Client: How does this antibody Fv sit on its target, a TusA family sulfurtransferase from Bacillota?

Target: MIKINCFGDICPVPILKINKELPKLRSGETLEVVCDHGCVVESIRDKYQHCDVTIEEVMNGVWEIHIIKN

Starting design: VH: EVKLEESGGGLVQAGGSMKLSCVASGFSLNRASMNWVRQSPEKGLEWVAEIFQYTDYTATHYAESVKGRFSISRDDSRSTVYLQMNNLRAEDTGIYYCTRIEIVRGIRYYYWGQGTSVTVSS VL: DIVLTQSPASLAVSPGQRATISCRPSESLSFYGSNRLNWFQQKPGQPPKLLIYAASNLASGVPARFTGSGSGTDFSLNIHPMEEDDIAMYFCQQDKNKTYTFGGGTKLEIK

Co-folded model of the target and the binder:
Amino acid sequence: MIKINCFGDICPVPILKINKELPKLRSGETLEVVCDHGCVVESIRDKYQHCDVTIEEVMNGVWEIHIIKN
Amino acid sequence: EVKLEESGGGLVQAGGSMKLSCVASGFSLNRASMNWVRQSPEKGLEWVAEIFQYTDYTATHYAESVKGRFSISRDDSRSTVYLQMNNLRAEDTGIYYCTRIEIVRGIRYYYWGQGTSVTVSS
Amino acid sequence: DIVLTQSPASLAVSPGQRATISCRPSESLSFYGSNRLNWFQQKPGQPPKLLIYAASNLASGVPARFTGSGSGTDFSLNIHPMEEDDIAMYFCQQDKNKTYTFGGGTKLEIK
């Protein structure tokens, strides 16, 4: 599992970070993203529809997102 | 038993300073939003400041009315949150509540202390 | 800051009847699939207590006779049936961004 800290980042920075790290994963591995801007949540949901994505708001305005590579 | 206990309130002259404390018994300060909310008859409930920690990241936020005058901080070893209030004004008078906001499995929990009274005299 | 306008300021309701309290934000509270509005109850001499979060979700330990509804810029809290234990001040609060403004409150009394 690779962890990406996107705290303080706004779009498109988190997407760029994910696109850099996602190819490094093997199939079935998880990329964990933490963010505090809702635009990031929406962008990840839209951009990675072909992946298994789970989104959890862990604190008010803070999300943990798990992207499982196919 | 889990609870939030505020202290440090009292009477202070306008332009003065005061430091409030909130002891969080039975809580970790990690992965939670800790806040100060004040209440007065004229303004009702008013959020003042937030400090939160997520893993090793910590952030603070302030209401515009207190920005530059108030400072929120924490001491993890004492499970305590502080509110340093400088250049106090009459409109800062009220009951100051410490609150904790956390989310567990999608359910929101808001914990409130009993409050400490602050009176700013002119 | 987002201003929350509550109405009415005061309401008297007979036991067993329905109480309805309105909250109207100055801008939409819709935020990435969520309506960022909460309801609090405050009894005399006590701190506020969370009743409803995200417009319609019942907080832990809150009776089902409390119901939140609405979206965007028009929200309501409904209490049915009204009980004497429900005499309190009621406040809405938004948590859409890192500011947490409150409504002016509604005093609920027994008629």

Consultant: All structures and binding outcomes here come from a prediction model, not from measurement. Numbering runs sequentially along the heavy chain (HC), light chain (LC) and target.

HC Phe52, Tyr54 and Tyr57 cover a largely nonpolar target patch around Phe7, Val34, Met59 and Val62. HC Ile103 lies along target residues 57 to 59, while HC Arg108 and LC Arg36 both pair with target Glu57 and hydrogen-bond to Asn60. LC Phe31 rests on target Gly38 and Trp63, and LC Tyr32 on Glu42.

Client: What does the first round, HC Arg31Met/Tyr57Ile, do?

Consultant: It is an equally good predicted binder, so the start remains the incumbent. HC residue 31 only grazes the target as either arginine or methionine, and HC Ile57 takes over the tyrosine's packing on target Phe7.

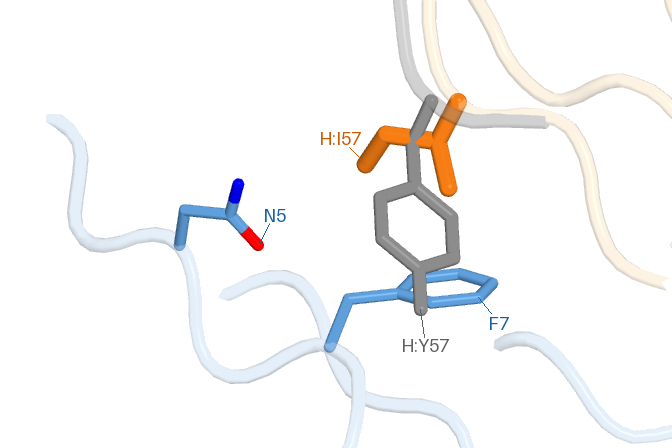
HC Tyr57Ile near target Asn5 and Phe7, with the old side chain gray, the new one orange and target residues blue. In every panel, a dashed line is a polar contact in that particular model; the description keeps to bonds found in a majority of the models.

Client: And HC Tyr57Ile alone?

Consultant: That is a poorer predicted binder and is dropped. Isoleucine touches target Phe7 and also Asn5, but may fit less well than a flat aromatic ring. The contacts don't show why HC Met31 would offset this in the previous round.

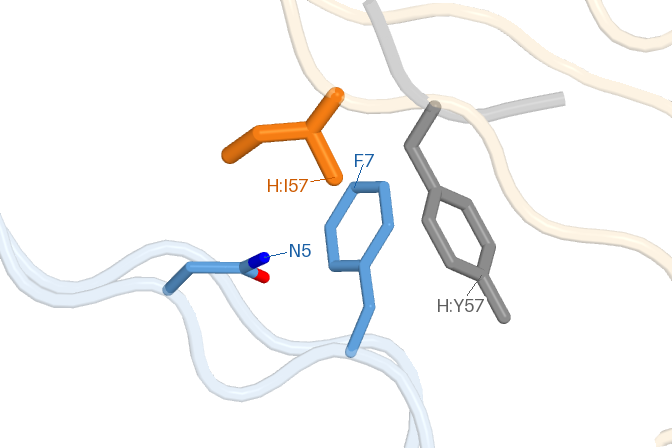
HC Tyr57Ile beside target Asn5 and Phe7.

Client: What about HC Ser33Asp, in CDR-H1?

Consultant: Predicted binding is about level, and the incumbent stays. Serine skims target Met59, and aspartate skims both Met59 and Asn60 without a firm interaction. HC Tyr54 slips off target Val62.

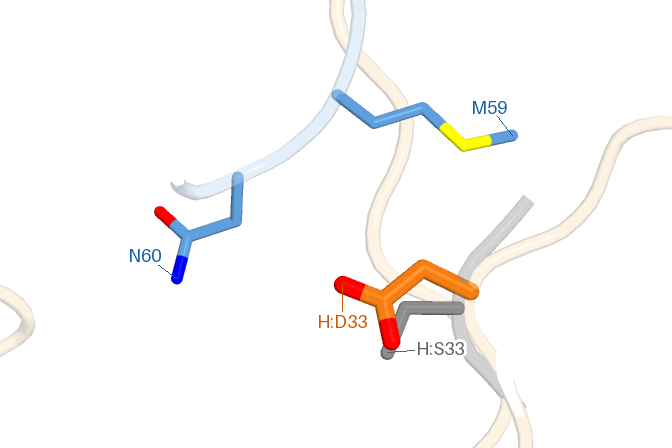
HC Ser33Asp with target Met59 and Asn60.

Client: How does HC Arg108Tyr/LC Tyr32Asp fare?

Consultant: It is a comparable predicted binder and is not kept. HC residue 108 loses its bonds to target Glu57 and Asn60, while LC Asp32 leaves target Glu42 to touch Val41 and pair with Arg45. One salt bridge may compensate for the other.

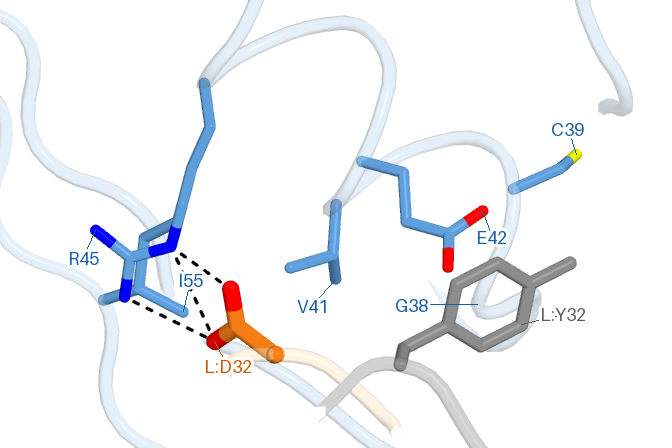
LC Tyr32Asp among target residues including Val41, Glu42 and Arg45.

Client: And HC Ser33Leu/LC Phe31Asn?

Consultant: The predicted binder is neither better nor poorer, so nothing carries forward. HC Leu33 is long enough to pack against target Asn60. However, LC Asn31 keeps only target Gly38, giving up the ring's contact with Trp63, and LC Tyr100 loses its hydrogen bond to target Asn60.

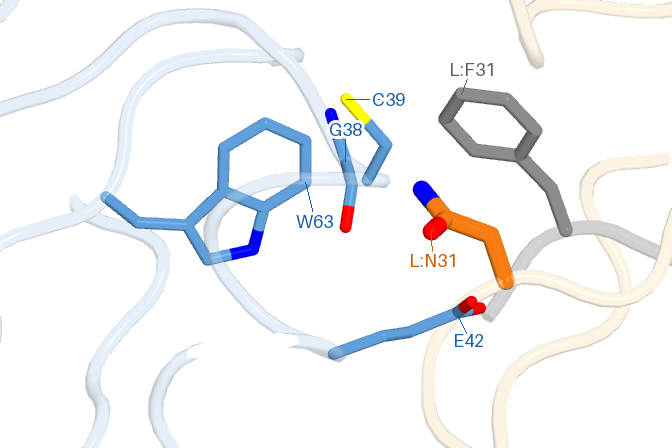
LC Phe31Asn near target Gly38, Glu42 and Trp63.

Client: What happens with HC Ile103Thr/Arg108Glu, in CDR-H3?

Consultant: The result is a poorer predicted binder, which is set aside. Neither position holds the target steadily now. Threonine offers less nonpolar surface to target Val58 and Met59, and glutamate puts a like charge where arginine pairs with target Glu57. Either could be responsible.

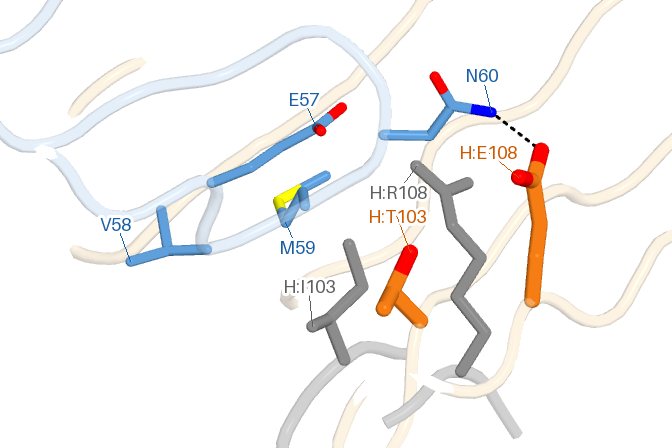
HC Ile103Thr/Arg108Glu opposite target Glu57, Val58, Met59 and Asn60.

Client: And HC Thr55Lys, in CDR-H2?

Consultant: This is a better predicted binder and becomes the incumbent. Threonine has no lasting target contact, whereas the long, positive lysine forms salt bridges with target Glu32 and Glu64, the likely source of the gain. The fit shifts too: HC Phe52 and His61 engage target Asp36, while some contacts with Val58, Asn60 and Val62 lapse.

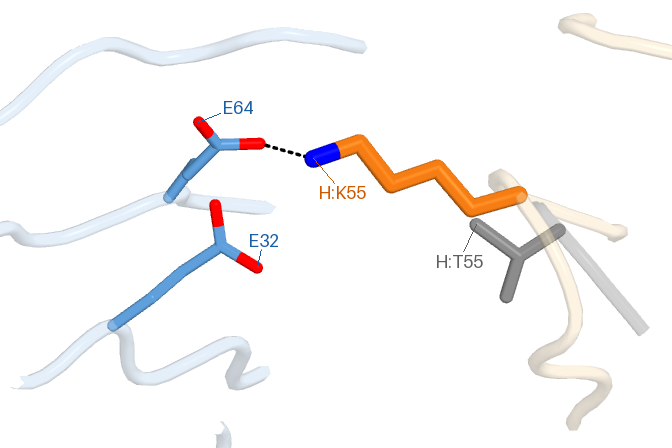
HC Thr55Lys with target Glu32 and Glu64.

Client: What does HC Phe52Leu/Tyr57Arg do on that background?

Consultant: It is a much poorer predicted binder and is discarded. In the incumbent, HC Phe52 covers target Phe7, Asp36, Met59 and Val62, and HC Tyr57 covers target Asn5, Phe7 and Val34. The variant cannot be placed reliably, so its contacts are unknown. Removing both rings and bringing a charge to this nonpolar patch plausibly undoes the fit.

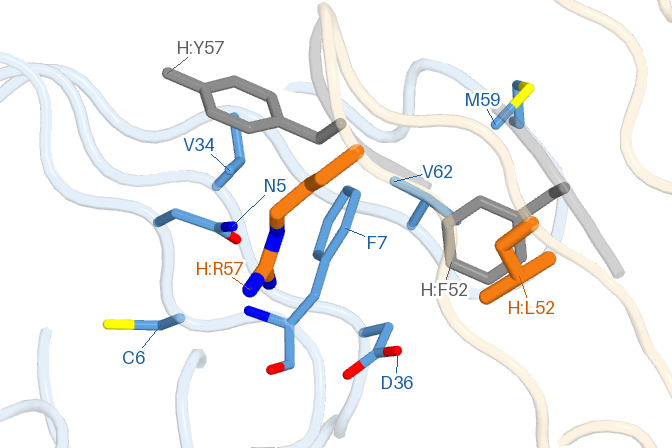
HC Phe52Leu/Tyr57Arg laid onto the earlier design's pose, near target Phe7, Val34, Met59 and Val62.

Client: How about HC Ile101Val/LC Phe31Leu?

Consultant: As a predicted binder it matches the incumbent, which stays. HC Val101 meets target Asn60 as isoleucine does. LC Leu31 keeps target Gly38, Glu42 and Trp63 but loses Val41, and the backbone of LC Tyr32 gains a hydrogen bond to target Glu42.

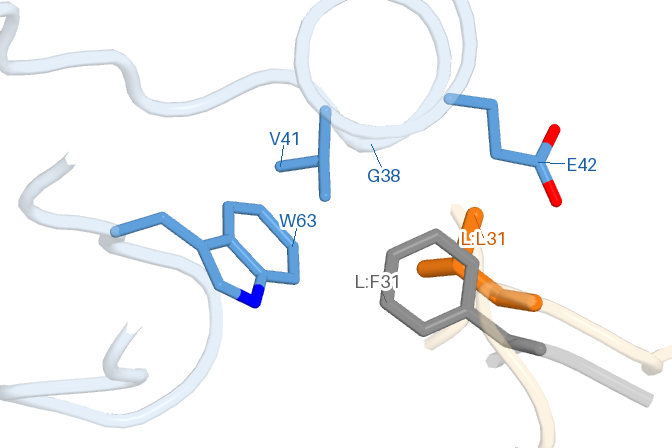
LC Phe31Leu against target Gly38, Val41, Glu42 and Trp63.

Client: And LC Phe31Leu/Tyr32Leu, in CDR-L1?

Consultant: The pair makes a better predicted binder, our new incumbent. LC Leu31 behaves as before. Where LC Tyr32 lies on target Arg45 and Ile55, leucine settles against Val41, Glu42, Arg45 and Trp63, with a backbone hydrogen bond to Glu42. The compact side chain seems to nest better against this helix.

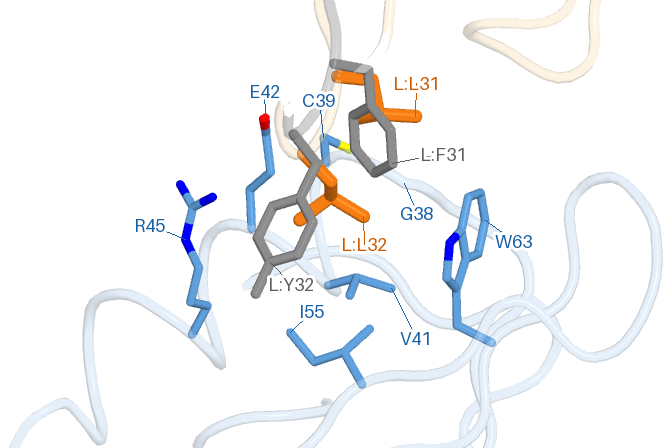
LC Phe31Leu/Tyr32Leu near target Gly38, Val41, Glu42, Arg45 and Trp63.

Client: What does HC Ser33Asp do in this setting?

Consultant: Here it is a poorer predicted binder and is rejected. Aspartate again only skims target Met59 and Asn60. The LC gains contacts at target Asn60, but HC Phe52, HC Tyr54 and LC Leu31 lose target Asp36, Val34 and Glu42, respectively. Given the earlier tie, its cost appears to depend on the surrounding fit.

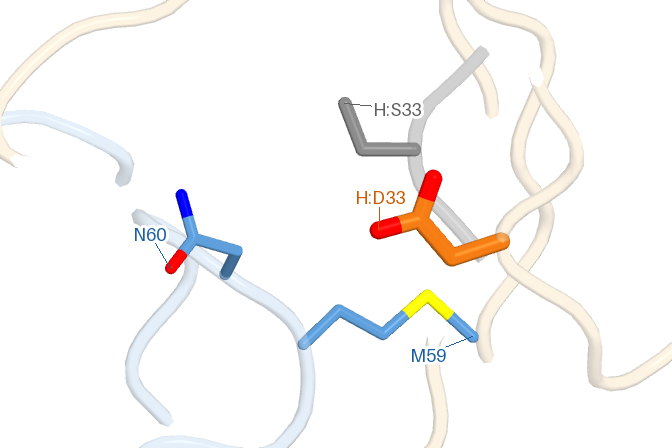
HC Ser33Asp beside target Met59 and Asn60.

Client: And reverting with LC Leu31Phe?

Consultant: That gives an equivalent predicted binder, so leucine stays. The ring regains target Val41, while LC Leu32 loses target Val41 and Glu42. The tie suggests that LC Tyr32Leu supplies most of that pair's gain.

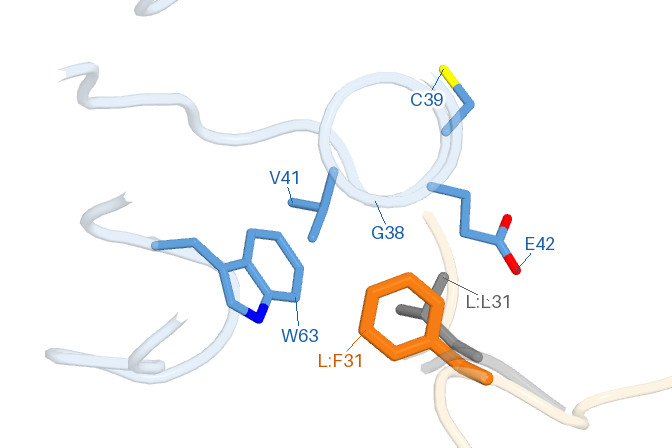
LC Leu31Phe with target Gly38, Val41, Glu42 and Trp63.

Client: What about HC Ala32Asn/LC Leu32Glu?

Consultant: Predicted binding hardly moves, and the incumbent holds. HC residue 32 merely brushes target Met59 either way. LC Glu32 retains target Val41 and trades the leucine's other contacts for a salt bridge with Arg45, so charge pairing may be an alternative to packing here.

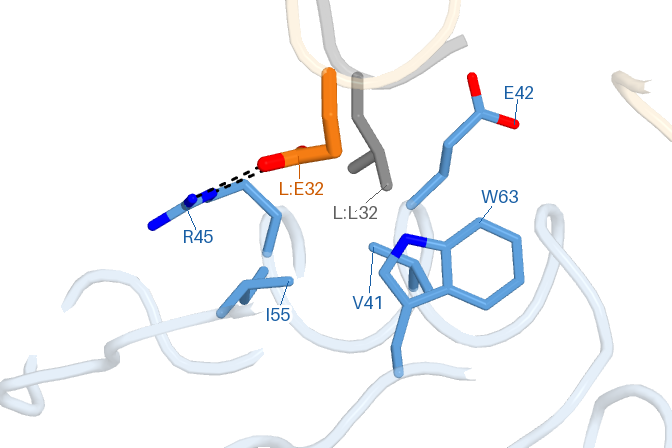
LC Leu32Glu near target Val41, Glu42, Arg45 and Trp63.

Client: How does HC Ser33Val/Arg108Phe come out?

Consultant: It is a better predicted binder, and both substitutions join the incumbent. HC Val33 packs against target Met59, which serine only grazes. HC Phe108 gives up the salt bridge with target Glu57 to lie on Asn60, and LC Asp95 gains a hydrogen bond to that asparagine. Closer packing around this turn may explain the gain, but neither substitution is tested alone.

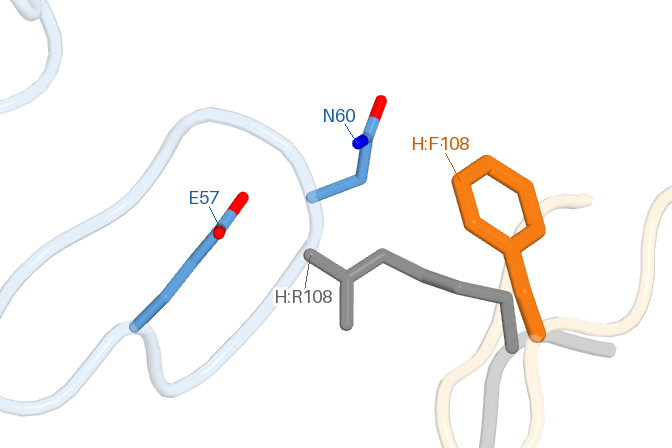
HC Arg108Phe with target Glu57 and Asn60.

Client: And HC Phe52Ser/LC Leu31Tyr?

Consultant: A far poorer predicted binder results, and it is dropped. Small, polar HC Ser52 scarcely reaches target Phe7 and Met59, and loses Asp36 and Val62. LC Tyr31 keeps target Gly38 and hydrogen-bonds to the Cys39 backbone but leaves Glu42 and Trp63, while LC Leu32 and Asp95 also lose contacts. The missing HC ring is a likely cause, though the effects aren't separated.

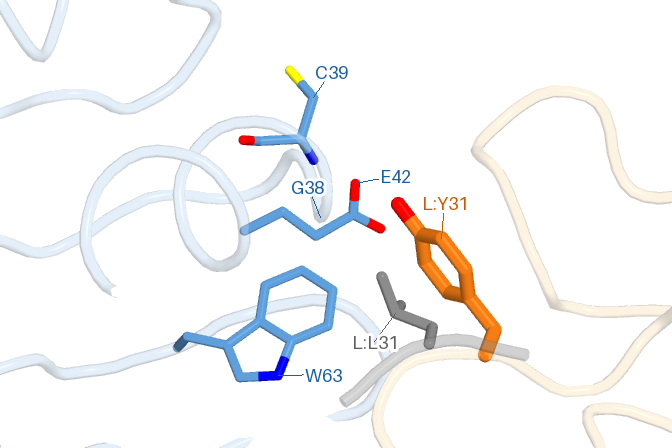
LC Leu31Tyr near target Gly38, Cys39, Glu42 and Trp63.

Client: What about HC Lys55Arg?

Consultant: It is a similar predicted binder, so lysine stays. Arginine makes the same salt bridges with target Glu32 and Glu64, suggesting that reach and positive charge are what count.

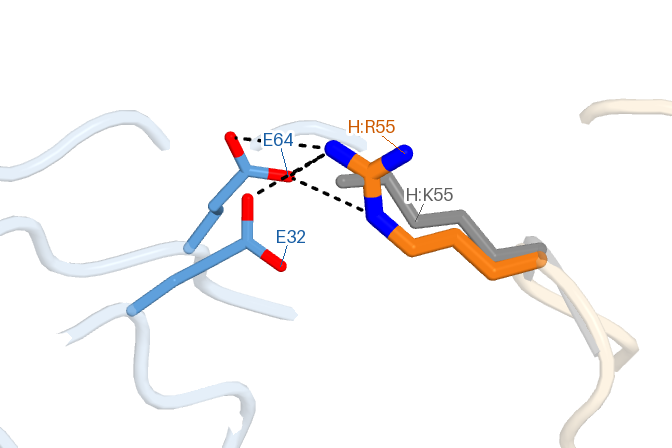
HC Lys55Arg with target Glu32 and Glu64.

Client: Which design is best overall?

Consultant: The one carrying HC Ser33Val/Thr55Lys/Arg108Phe and LC Phe31Leu/Tyr32Leu. It is a far better predicted binder than the start, with a confidently modelled interface.

Final design: VH: EVKLEESGGGLVQAGGSMKLSCVASGFSLNRAVMNWVRQSPEKGLEWVAEIFQYKDYTATHYAESVKGRFSISRDDSRSTVYLQMNNLRAEDTGIYYCTRIEIVRGIFYYYWGQGTSVTVSS VL: DIVLTQSPASLAVSPGQRATISCRPSESLSLLGSNRLNWFQQKPGQPPKLLIYAASNLASGVPARFTGSGSGTDFSLNIHPMEEDDIAMYFCQQDKNKTYTFGGGTKLEIK

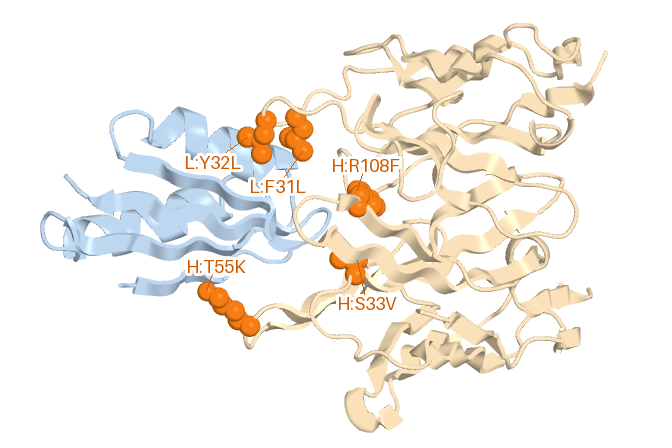
The final complex, with the target pale blue, the binder pale orange and side chains that differ from the start as orange spheres.

Client: So what does this target want from a binder?

Consultant: The predictions favor aromatic rings at HC 52 and 57 over the patch around target Phe7, with HC Tyr54 alongside, hydrogen-bonding to target Glu64. At HC 55 they favor a long positive side chain reaching target Glu32 and Glu64.

Around target Met59 and Asn60, they favor nonpolar packing from HC Val33 and Phe108 together, in a design that keeps HC Ile103 and leaves LC Arg36 to pair with target Glu57. Against the helix bearing target Val41 to Arg45, they favor leucine at LC 32, with glutamate a possible alternative, and either leucine or phenylalanine at LC 31.

They argue against isoleucine alone at HC 57, aspartate at HC 33, and threonine at HC 103 combined with glutamate at HC 108. The largest predicted losses come from the paired substitutions that remove HC Phe52, so that ring is best preserved.